Biochemist: The antibody Fv covers a mostly helical surface, plus an adjoining loop, on a stress-response A/B barrel domain-containing protein from Actinomycetes.

The target sequence is: MLEHYVVFRPRPGRERELAGALTELSEGLAGEVPGMTDLTWGDNTNPSGLDRGLTHGCLGRFTDREAFERYWAHPAHERFMHVLDDICEDRFALDYTSRTSG

The starting Fv is: VH: EVQLVQSGAEVKKPGSSVKVSCKASGYTFSSSDISWVRQAPGQGLEWMGEIILKYDSTYYAQKFQGRVTITADESTSTAYMELSSLRSEDTAVYYCARAGKSFLDGFAYWGQGTLVTVSS VL: NFMLTQPHSVSESPGKTVTISCTRSSGSILSYSVQWYQQRPGSAPTTVIYRDDQRPSGVPDRFSGSIDSSSNSASLTISGLKTEDEADYYCQSFSLSHNVIVFGGGTKLTVL

Predicted structure:
């Protein structure tokens, strides 16, 4: 199982557009990516002070690399990346293959 | 300064094609998108499509899907819009346009417009 | 896809105030920024408002923009009307799920 985490810090005043873009990404991919087992997003509610100012997160889970590549090449994802370039001050991505479950 | 300079006016017959150019200067050409917008005489503005240069991707309004092709040549900093199977209803001024700082802030820069007249 | 609906025309006397509405047919007006363009005959459009309520450099402060979420609409307000304000005005916004950039139908402003 390939795990794809991205966390975001939107530019001031662009938070609603980030939420709008995450919503449209999720809707645009519905039923479109064989092997994508989960795609979720939400506000960062972590209270620990370790958030580094990152306010939103997104998690994608894929059965294999081929599924991830279908997601990456999908027009909805490409448009989402274009939005991120304009409205995010920073973002961080972490990809790994899980070792405890499939 | 950002400038978008378009090719000159054209007169076309129904059934033919037109290709309008838009030469960009004053910025890094690949750093922004180019859209095409048309305006028929006495009518409103109509978005036709765009090229996103960073991703080499094109998107078209559904009305023009199958008839419009938007391309770019990075070596000459020039975008092109080709509209095929022309009809009299395609008589319009055709603009290229680009965003300022963010494409979500709309079109800060416009070409001068290219009149395309389709007449039998 | 969505539409932006504007009144076809509005008129008002010099020195008065006019408001031009722009109503979004589907999706929330709050999801993406609304821009306003002024267009005089024979000229390309120019931006008078972007990001709902921001004025580009050189646009007088008598031009203002606002959003009303309850009516799902944006408004362009021009106070202290001058004869040079006579033009066509277009609103514009977005939906990203279907790659749609949409203009309103346009409003002809007449200054009597």
């Amino acid at each position: 199982m390939l795990e794809h985490y991205v966390v975001f810090r939107p530019r001031p005043g662009r938070e609603r557009e980030l939420a709008g873009a995450l919503t449209e990404l999720s809707e645009g991919l519905a039923g479109e990516v064989p092997g994508m087992t989960d795609l979720t997003w939400g506000d960062n509610t972590n209270p620990s002070g370790l958030d580094r100012g990152l306010t939103h997160g997104c998690l994608g889970r894929f059965t294999d690399r081929e599924a991830f590549e279908r997601y990456w090449a999908h027009p909805a994802h490409e448009r989402f990346m274009h939005v991120l370039d304009d409205i995010c001050e920073d973002r961080f991505a972490l990809d790994y293959t899980s070792r405890t479950s499939g | 300064e950002v400038q978008l300079v378009q090719s000159g006016a054209e007169v076309k017959k129904p059934g033919s094609s037109v290709k309008v150019s838009c030469k960009a200067s004053g910025y890094t050409f690949s750093s922004s998108d180019i859209s095409w917008v048309r305006q028929a005489p006495g009518q409103g503005l109509e978005w036709m499509g765009e090229i996103i240069l960073k991703y080499d991707s094109t998107y078209y309004a559904q009305k023009f899907q199958g008839r419009v092709t938007i391309t770019a040549d990075e070596s000459t900093s020039t975008a092109y819009m080709e509209l095929s199977s022309l009809r009299s209803e395609d008589t319009a001024v055709y603009y290229c346009a680009r965003a300022g700082k963010s494409f979500l802030d709309g079109f800060a820069y416009w070409g001068q417009g290219t009149l395309v007249t389709v007449s039998s | 896809n969505f539409m932006l609906t504007q009144p076809h025309s509005v008129s008002e006397s010099p020195g008065k105030t006019v408001t031009i509405s722009c109503t979004r047919s589907s999706g929330s007006i709050l999801s993406y920024s609304v821009q306003w363009y002024q267009q005089r005959p024979g000229s390309a459009p120019t931006t008078v408002i972007y990001r709902d309520d921001q004025r580009p450099s050189g646009v007088p402060d008598r031009f203002s923009g606002s959003i009303d979420s309850s009516s799902n609409s944006a408004s362009l307000t021009i106070s202290g009307l001058k004869t040079e304000d006579e033009a066509d005005y277009y609103c514009q916004s977005f939906s990203l799920s279907h790659n749609v950039i949409v203009f309103g139908g346009g409003t002809k402003l007449t200054v009597l």

How should I read the comparisons?

Structural biologist: The structures and the effects on binding all come from computation, not from measurement. Each design is compared with the running best, initially the starting Fv. Numbering is sequential along each chain and follows no antibody scheme.

Biochemist: What does heavy-chain L104Y, in CDR-H3, do?

Structural biologist: The predicted effect is strongly negative. Heavy-chain Leu104 rests against target Val83, a pairing of two aliphatic side chains. With tyrosine, the model cannot place the antibody reliably. The ring may be too bulky, but that is an inference.

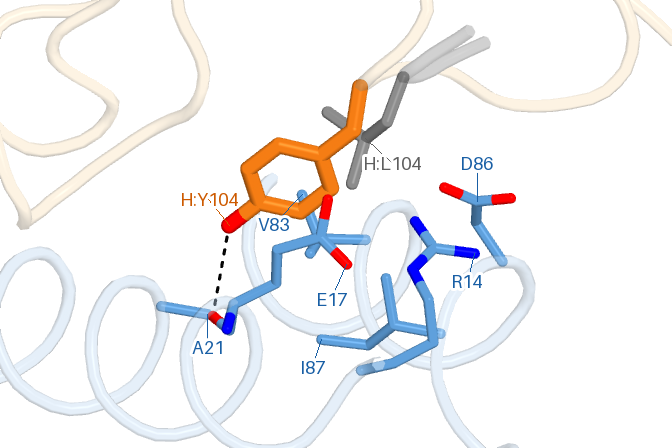
Heavy-chain L104Y, with the old side chain gray, the new one orange, and target residues including Val83, Asp86 and Ile87 blue. In every panel, a dashed line is a polar contact in that particular model; a bond that most other predictions lack is treated as absent in the text.

Biochemist: And glutamine there, heavy-chain L104Q?

Structural biologist: That design also comes out far behind in the prediction, with no trustworthy binding arrangement. A long polar side chain is plausibly a poor substitute for leucine beside target Val83.

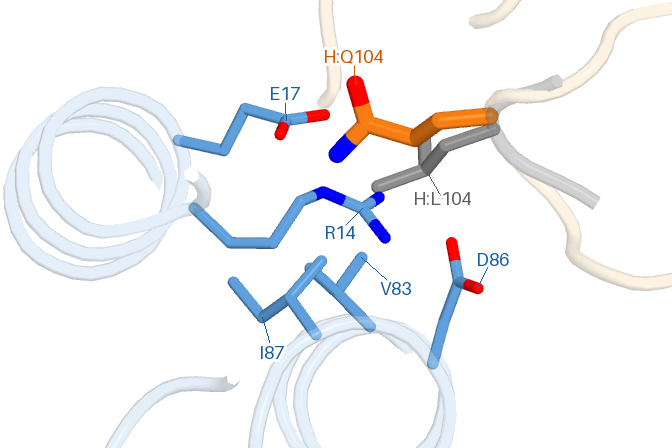
Heavy-chain L104Q with target Arg14, Val83, Asp86 and Ile87.

Biochemist: What about light-chain D52Q, in CDR-L2?

Structural biologist: Predicted binding is greatly reduced. Light-chain Asp52 forms a salt bridge with target Arg16, which a neutral amide cannot do. Losing the charge may be the cause, though the new complex is too uncertain to inspect.

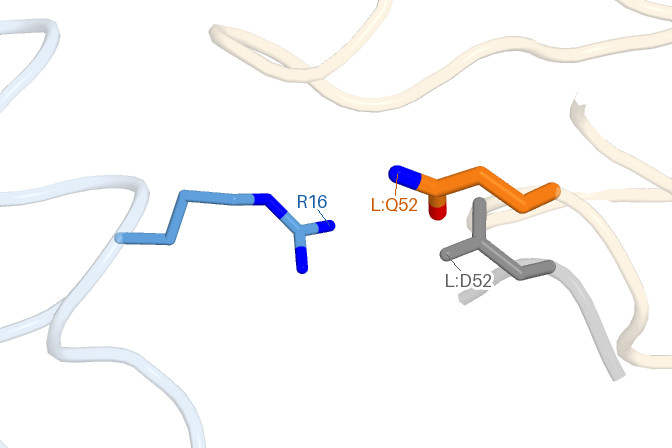
Light-chain D52Q with target Arg16.

Biochemist: How does light-chain D52E compare?

Structural biologist: It too is predicted to be very harmful, and its placement is unreliable. Glutamate keeps the charge and adds a methylene, so I infer that the bridge to target Arg16 depends on reach as well as charge.

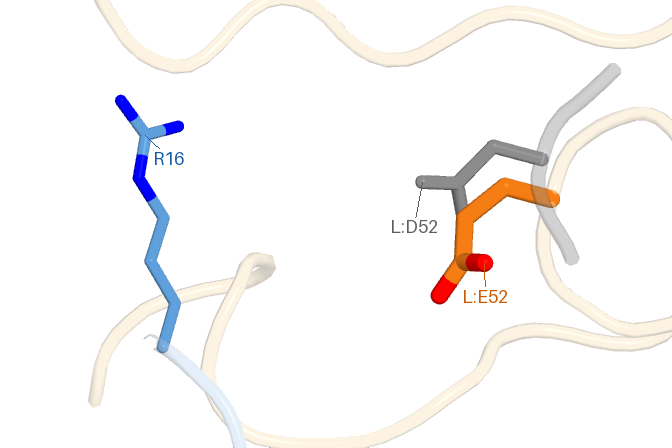
Light-chain D52E beside target Arg16.

Biochemist: Back in CDR-H3, what happens with heavy-chain L104T?

Structural biologist: Predicted binding is essentially unchanged. Threonine gives up leucine's contact with target Val83, but hydrogen-bonds to target Arg14 and lies against target Asp86, adding a backbone hydrogen bond there. Heavy-chain Asp105 loses its salt bridge to Arg14. The gains and losses seem to cancel, and the start remains the running best.

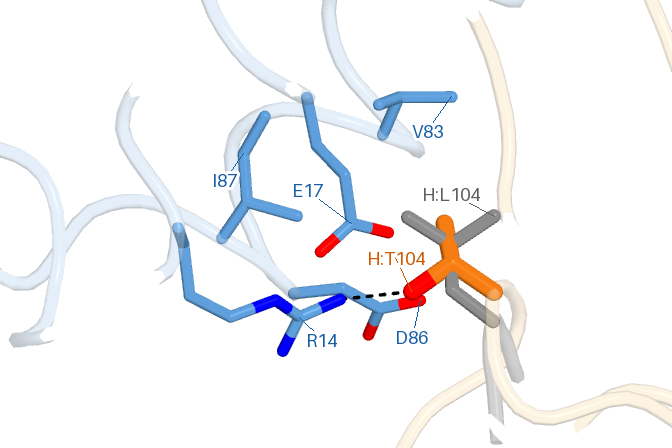
Heavy-chain L104T with target Arg14, Val83 and Asp86.

Biochemist: What comes of light-chain Y32F, in CDR-L1?

Structural biologist: Predicted binding is improved, and this becomes the running best. Tyrosine touches and hydrogen-bonds to target Glu24. Phenylalanine, lacking the hydroxyl, lies against both Ala21 and Glu24 of the target, while light-chain Ser31 takes up a hydrogen bond to Glu24.

The heavy-chain Asp105 salt bridge goes, as do backbone hydrogen bonds from heavy-chain Phe103 to target Asp86 and from light-chain Leu96 to Glu24. A nonpolar ring may suit this helix face well enough to outweigh those losses.

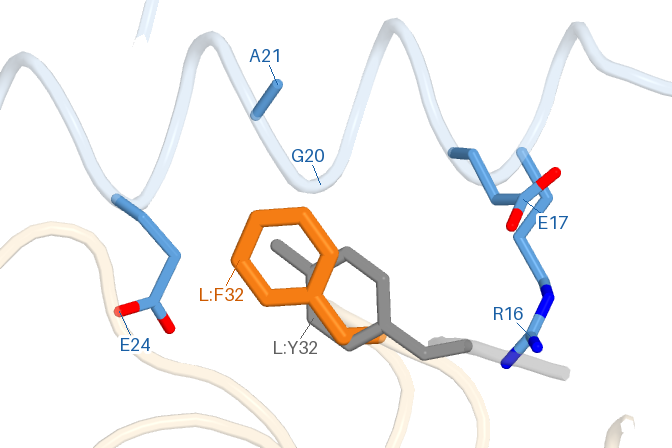
Light-chain Y32F with target Gly20, Ala21 and Glu24.

Biochemist: With Y32F carried forward, how does light-chain L96I in CDR-L3 fare?

Structural biologist: It is less likely to bind, by the model. Both isomers contact target Glu24, Leu25, Arg79 and Phe80. The backbone hydrogen bond switches from Arg79 to Glu24, and light-chain Ser95 gains a bond to Glu24 too. Those contacts don't explain the decline, though branching nearer the backbone might fit less comfortably.

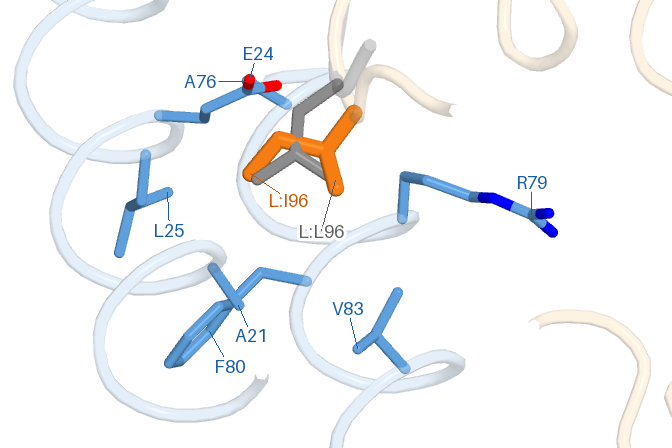
Light-chain L96I with target Glu24, Leu25, Arg79 and Phe80.

Biochemist: And light-chain L96N?

Structural biologist: The predicted effect is negative and large, leaving no dependable picture of the complex. Asparagine is close to leucine in size but polar. Together with isoleucine's smaller penalty, that suggests the patch around target Leu25 and Phe80 prefers a hydrophobic partner.

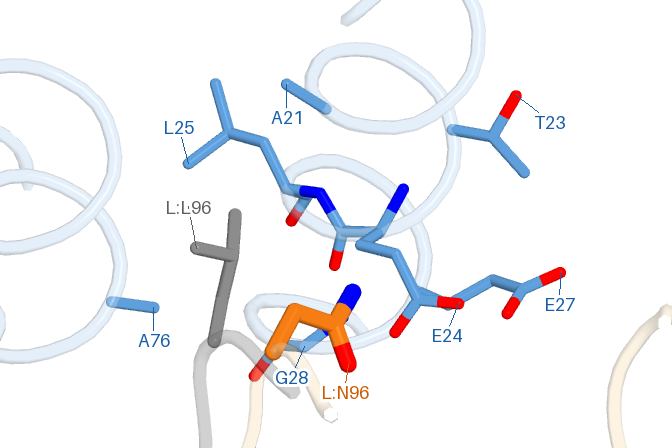
Light-chain L96N overlaid on the earlier design's pose, with target Ala21, Glu24 and Leu25.

Biochemist: What does light-chain S33D do in CDR-L1?

Structural biologist: It comes out behind in the prediction. Serine only grazes target Arg16 and Glu17. Aspartate makes a salt bridge with Arg16 but also presses its negative charge close to Glu17, and that repulsion may cost more than the bridge provides.

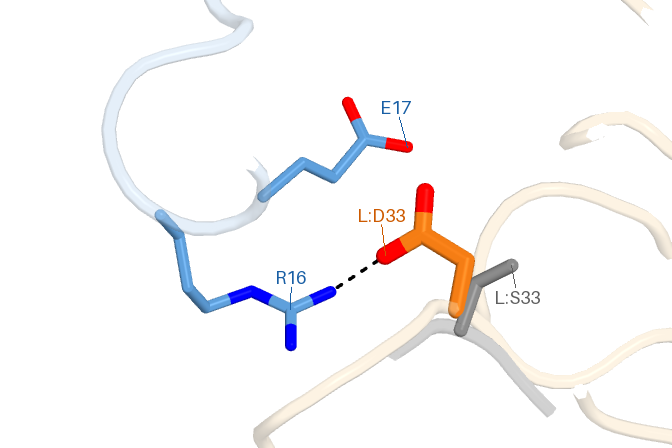
Light-chain S33D with target Arg16 and Glu17.

Biochemist: How about light-chain S95T, in CDR-L3?

Structural biologist: This replacement is predicted to be harmless, without a clear gain, so it isn't kept. Serine sits at the fringe of target Glu24 and Arg79, whereas threonine hydrogen-bonds to Glu24. The heavy-chain Asp105 bridge and the light-chain Leu96 backbone bond to Glu24 return, but light-chain Ser31 loses its bond to that glutamate. Reshuffling these polar partners apparently matters little.

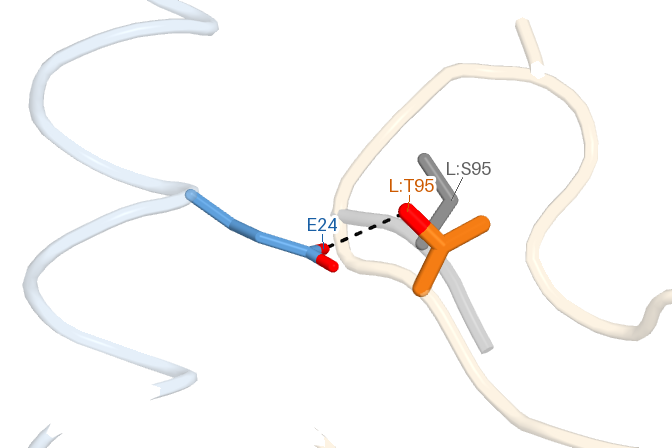
Light-chain S95T with target Glu24.

Biochemist: Over in CDR-H2, what is the effect of heavy-chain Y59R?

Structural biologist: The design comes out about level in the prediction. Tyrosine hydrogen-bonds to target Glu78 and lies along it and Arg79. Arginine bonds instead to the Glu78 backbone and to target His82, touching Arg79 and His82. The same heavy-chain Asp105 and light-chain Leu96 interactions reappear. Either side chain seems able to span this surface, and tyrosine stays.

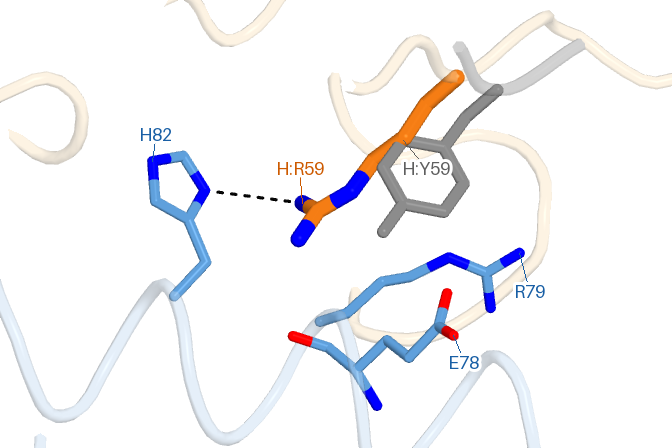
Heavy-chain Y59R with target Glu78, Arg79 and His82.

Biochemist: And heavy-chain Y55R, in the same loop?

Structural biologist: Predicted binding is again about unchanged, so the running best stands. Tyrosine contacts target His82 and hydrogen-bonds to target Asp85. Arginine keeps the first contact, turns the second into a salt bridge and reaches target Met81, but it also nears target Arg91, whose like charge may offset the benefit. Elsewhere, heavy-chain Asp33 gains a hydrogen bond to His82, and heavy-chain Tyr59 loses its packing against target Glu78.

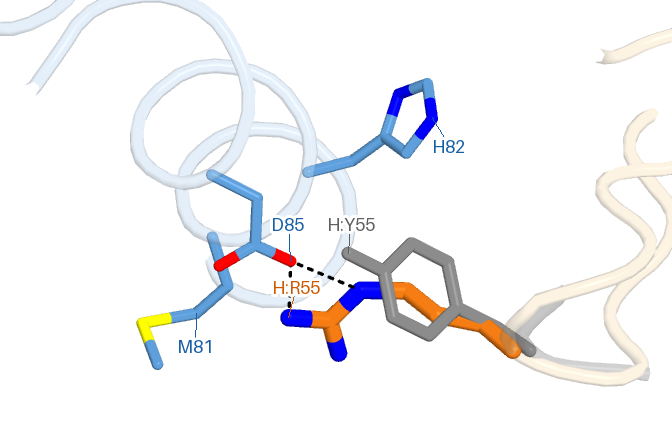
Heavy-chain Y55R with target Met81, His82 and Asp85.

Biochemist: What happens with light-chain S31I, in CDR-L1?

Structural biologist: By the model, it is much less likely to bind. Serine sits against target Gly20 and Glu24 and hydrogen-bonds to the latter. Isoleucine has no hydroxyl and might crowd the helix, but no credible complex emerges to confirm that.

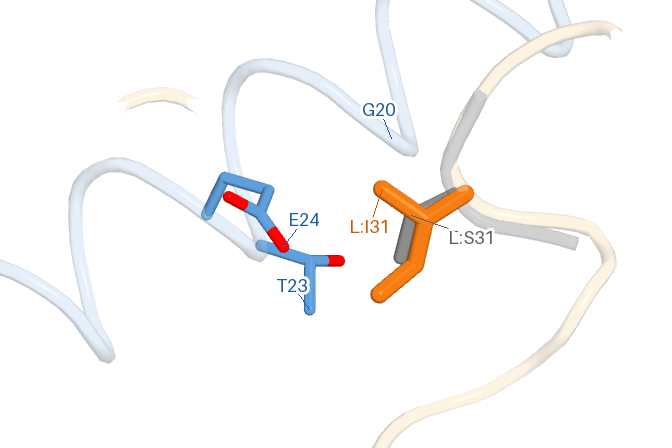
Light-chain S31I with target Gly20, Thr23 and Glu24.

Biochemist: What about an aromatic ring in CDR-L2, light-chain D52F?

Structural biologist: Predicted binding is sharply reduced. Phenylalanine touches target Arg16 but cannot form aspartate's salt bridge. Light-chain Leu30 also loses its backbone bond to Arg16, and packing disappears between light-chain Arg51 and target Arg14 and between heavy-chain Tyr59 and target Glu78. A new contact from light-chain Leu96 to target Ala76 apparently cannot compensate. As with glutamine and glutamate, the likely lesson is that a short acid fits best.

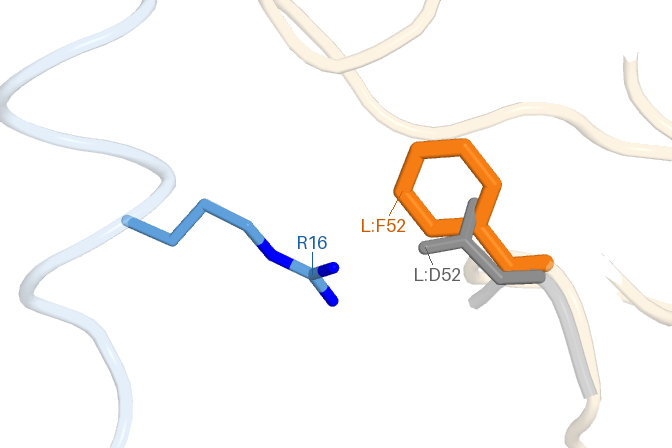
Light-chain D52F with target Arg16.

Biochemist: How does light-chain S31Y turn out?

Structural biologist: It is predicted to be harmful. Tyrosine lies against target Gly20 and Thr23, giving up serine's contacts with Glu24. Light-chain Phe32 gains contact with Gly20, while light-chain Leu96 regains its backbone bond to Glu24 but leaves target Leu25. A small polar residue seems preferable here, though size alone cannot explain why isoleucine fares worse than tyrosine.

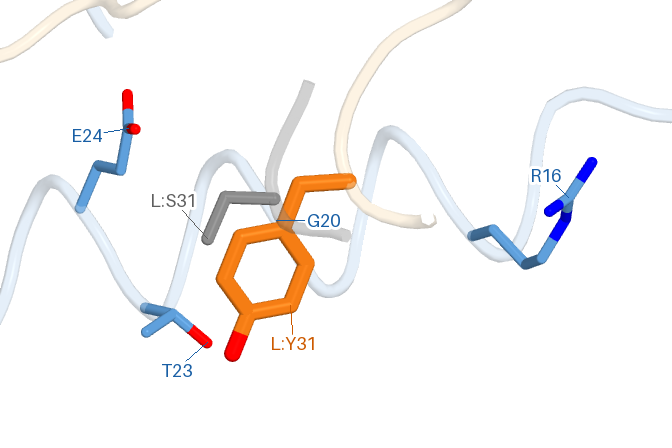
Light-chain S31Y with target Gly20, Thr23 and Glu24.

Biochemist: And light-chain S97A, in CDR-L3?

Structural biologist: It comes out ahead in the prediction and becomes the running best. Serine makes a backbone hydrogen bond to target Arg79. Alanine makes one to target Glu24 instead, and nestles against Glu24 and Glu27.

On the heavy chain, Ser102 gains packing against target Asp86, Asp105 recovers its bridge to target Arg14, Phe103 trades target Val83 for Arg79, and Tyr59 loses packing against target Glu78. Shedding a hydroxyl with no target partner may allow a closer fit, but the benefit could be spread across these shifts.

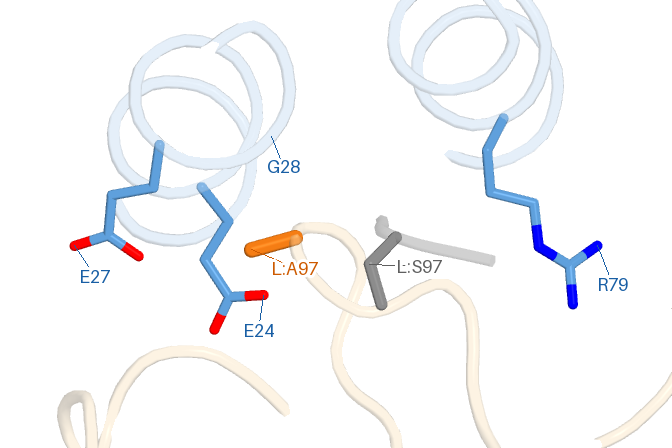
Light-chain S97A with target Glu24, Glu27 and Arg79.

Biochemist: Which design is best overall?

Structural biologist: The one carrying light-chain Y32F/S97A. Its predicted binding is greatly improved over the start, and the modelled interface is moderately confident.

Its sequence is: VH: EVQLVQSGAEVKKPGSSVKVSCKASGYTFSSSDISWVRQAPGQGLEWMGEIILKYDSTYYAQKFQGRVTITADESTSTAYMELSSLRSEDTAVYYCARAGKSFLDGFAYWGQGTLVTVSS VL: NFMLTQPHSVSESPGKTVTISCTRSSGSILSFSVQWYQQRPGSAPTTVIYRDDQRPSGVPDRFSGSIDSSSNSASLTISGLKTEDEADYYCQSFSLAHNVIVFGGGTKLTVL

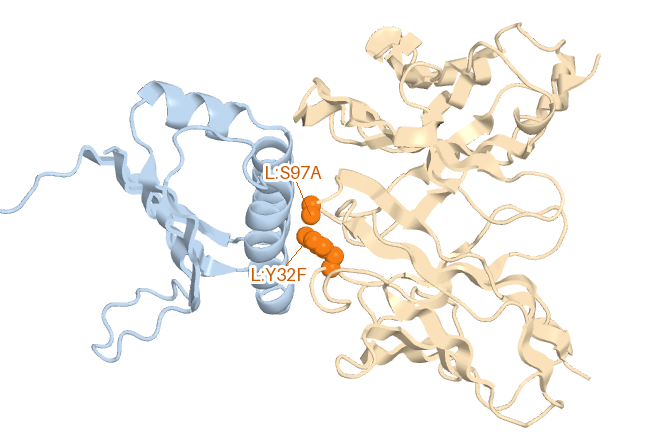
The whole complex, with the target pale blue, the binder pale orange and the light-chain Y32F/S97A side chains as orange spheres.

Biochemist: So what does this target want from a binder?

Structural biologist: The predictions favor nonpolar light-chain side chains along the target helix bearing Ala21 and Glu24: phenylalanine at 32, alanine at 97, and leucine at 96, which also reaches target Phe80. Beside them they favor a small serine at light-chain 31, and opposite target Arg16, specifically aspartate at light-chain 52.

The heavy chain appears more tolerant where it is varied. Positions 55 and 59 accept tyrosine or arginine near target His82, and 104 accepts leucine or threonine, though not tyrosine or glutamine. On the light chain, the predictions argue against isoleucine or tyrosine at 31, isoleucine and especially asparagine at 96, and aspartate at 33, where a new salt bridge brings a like charge next to target Glu17.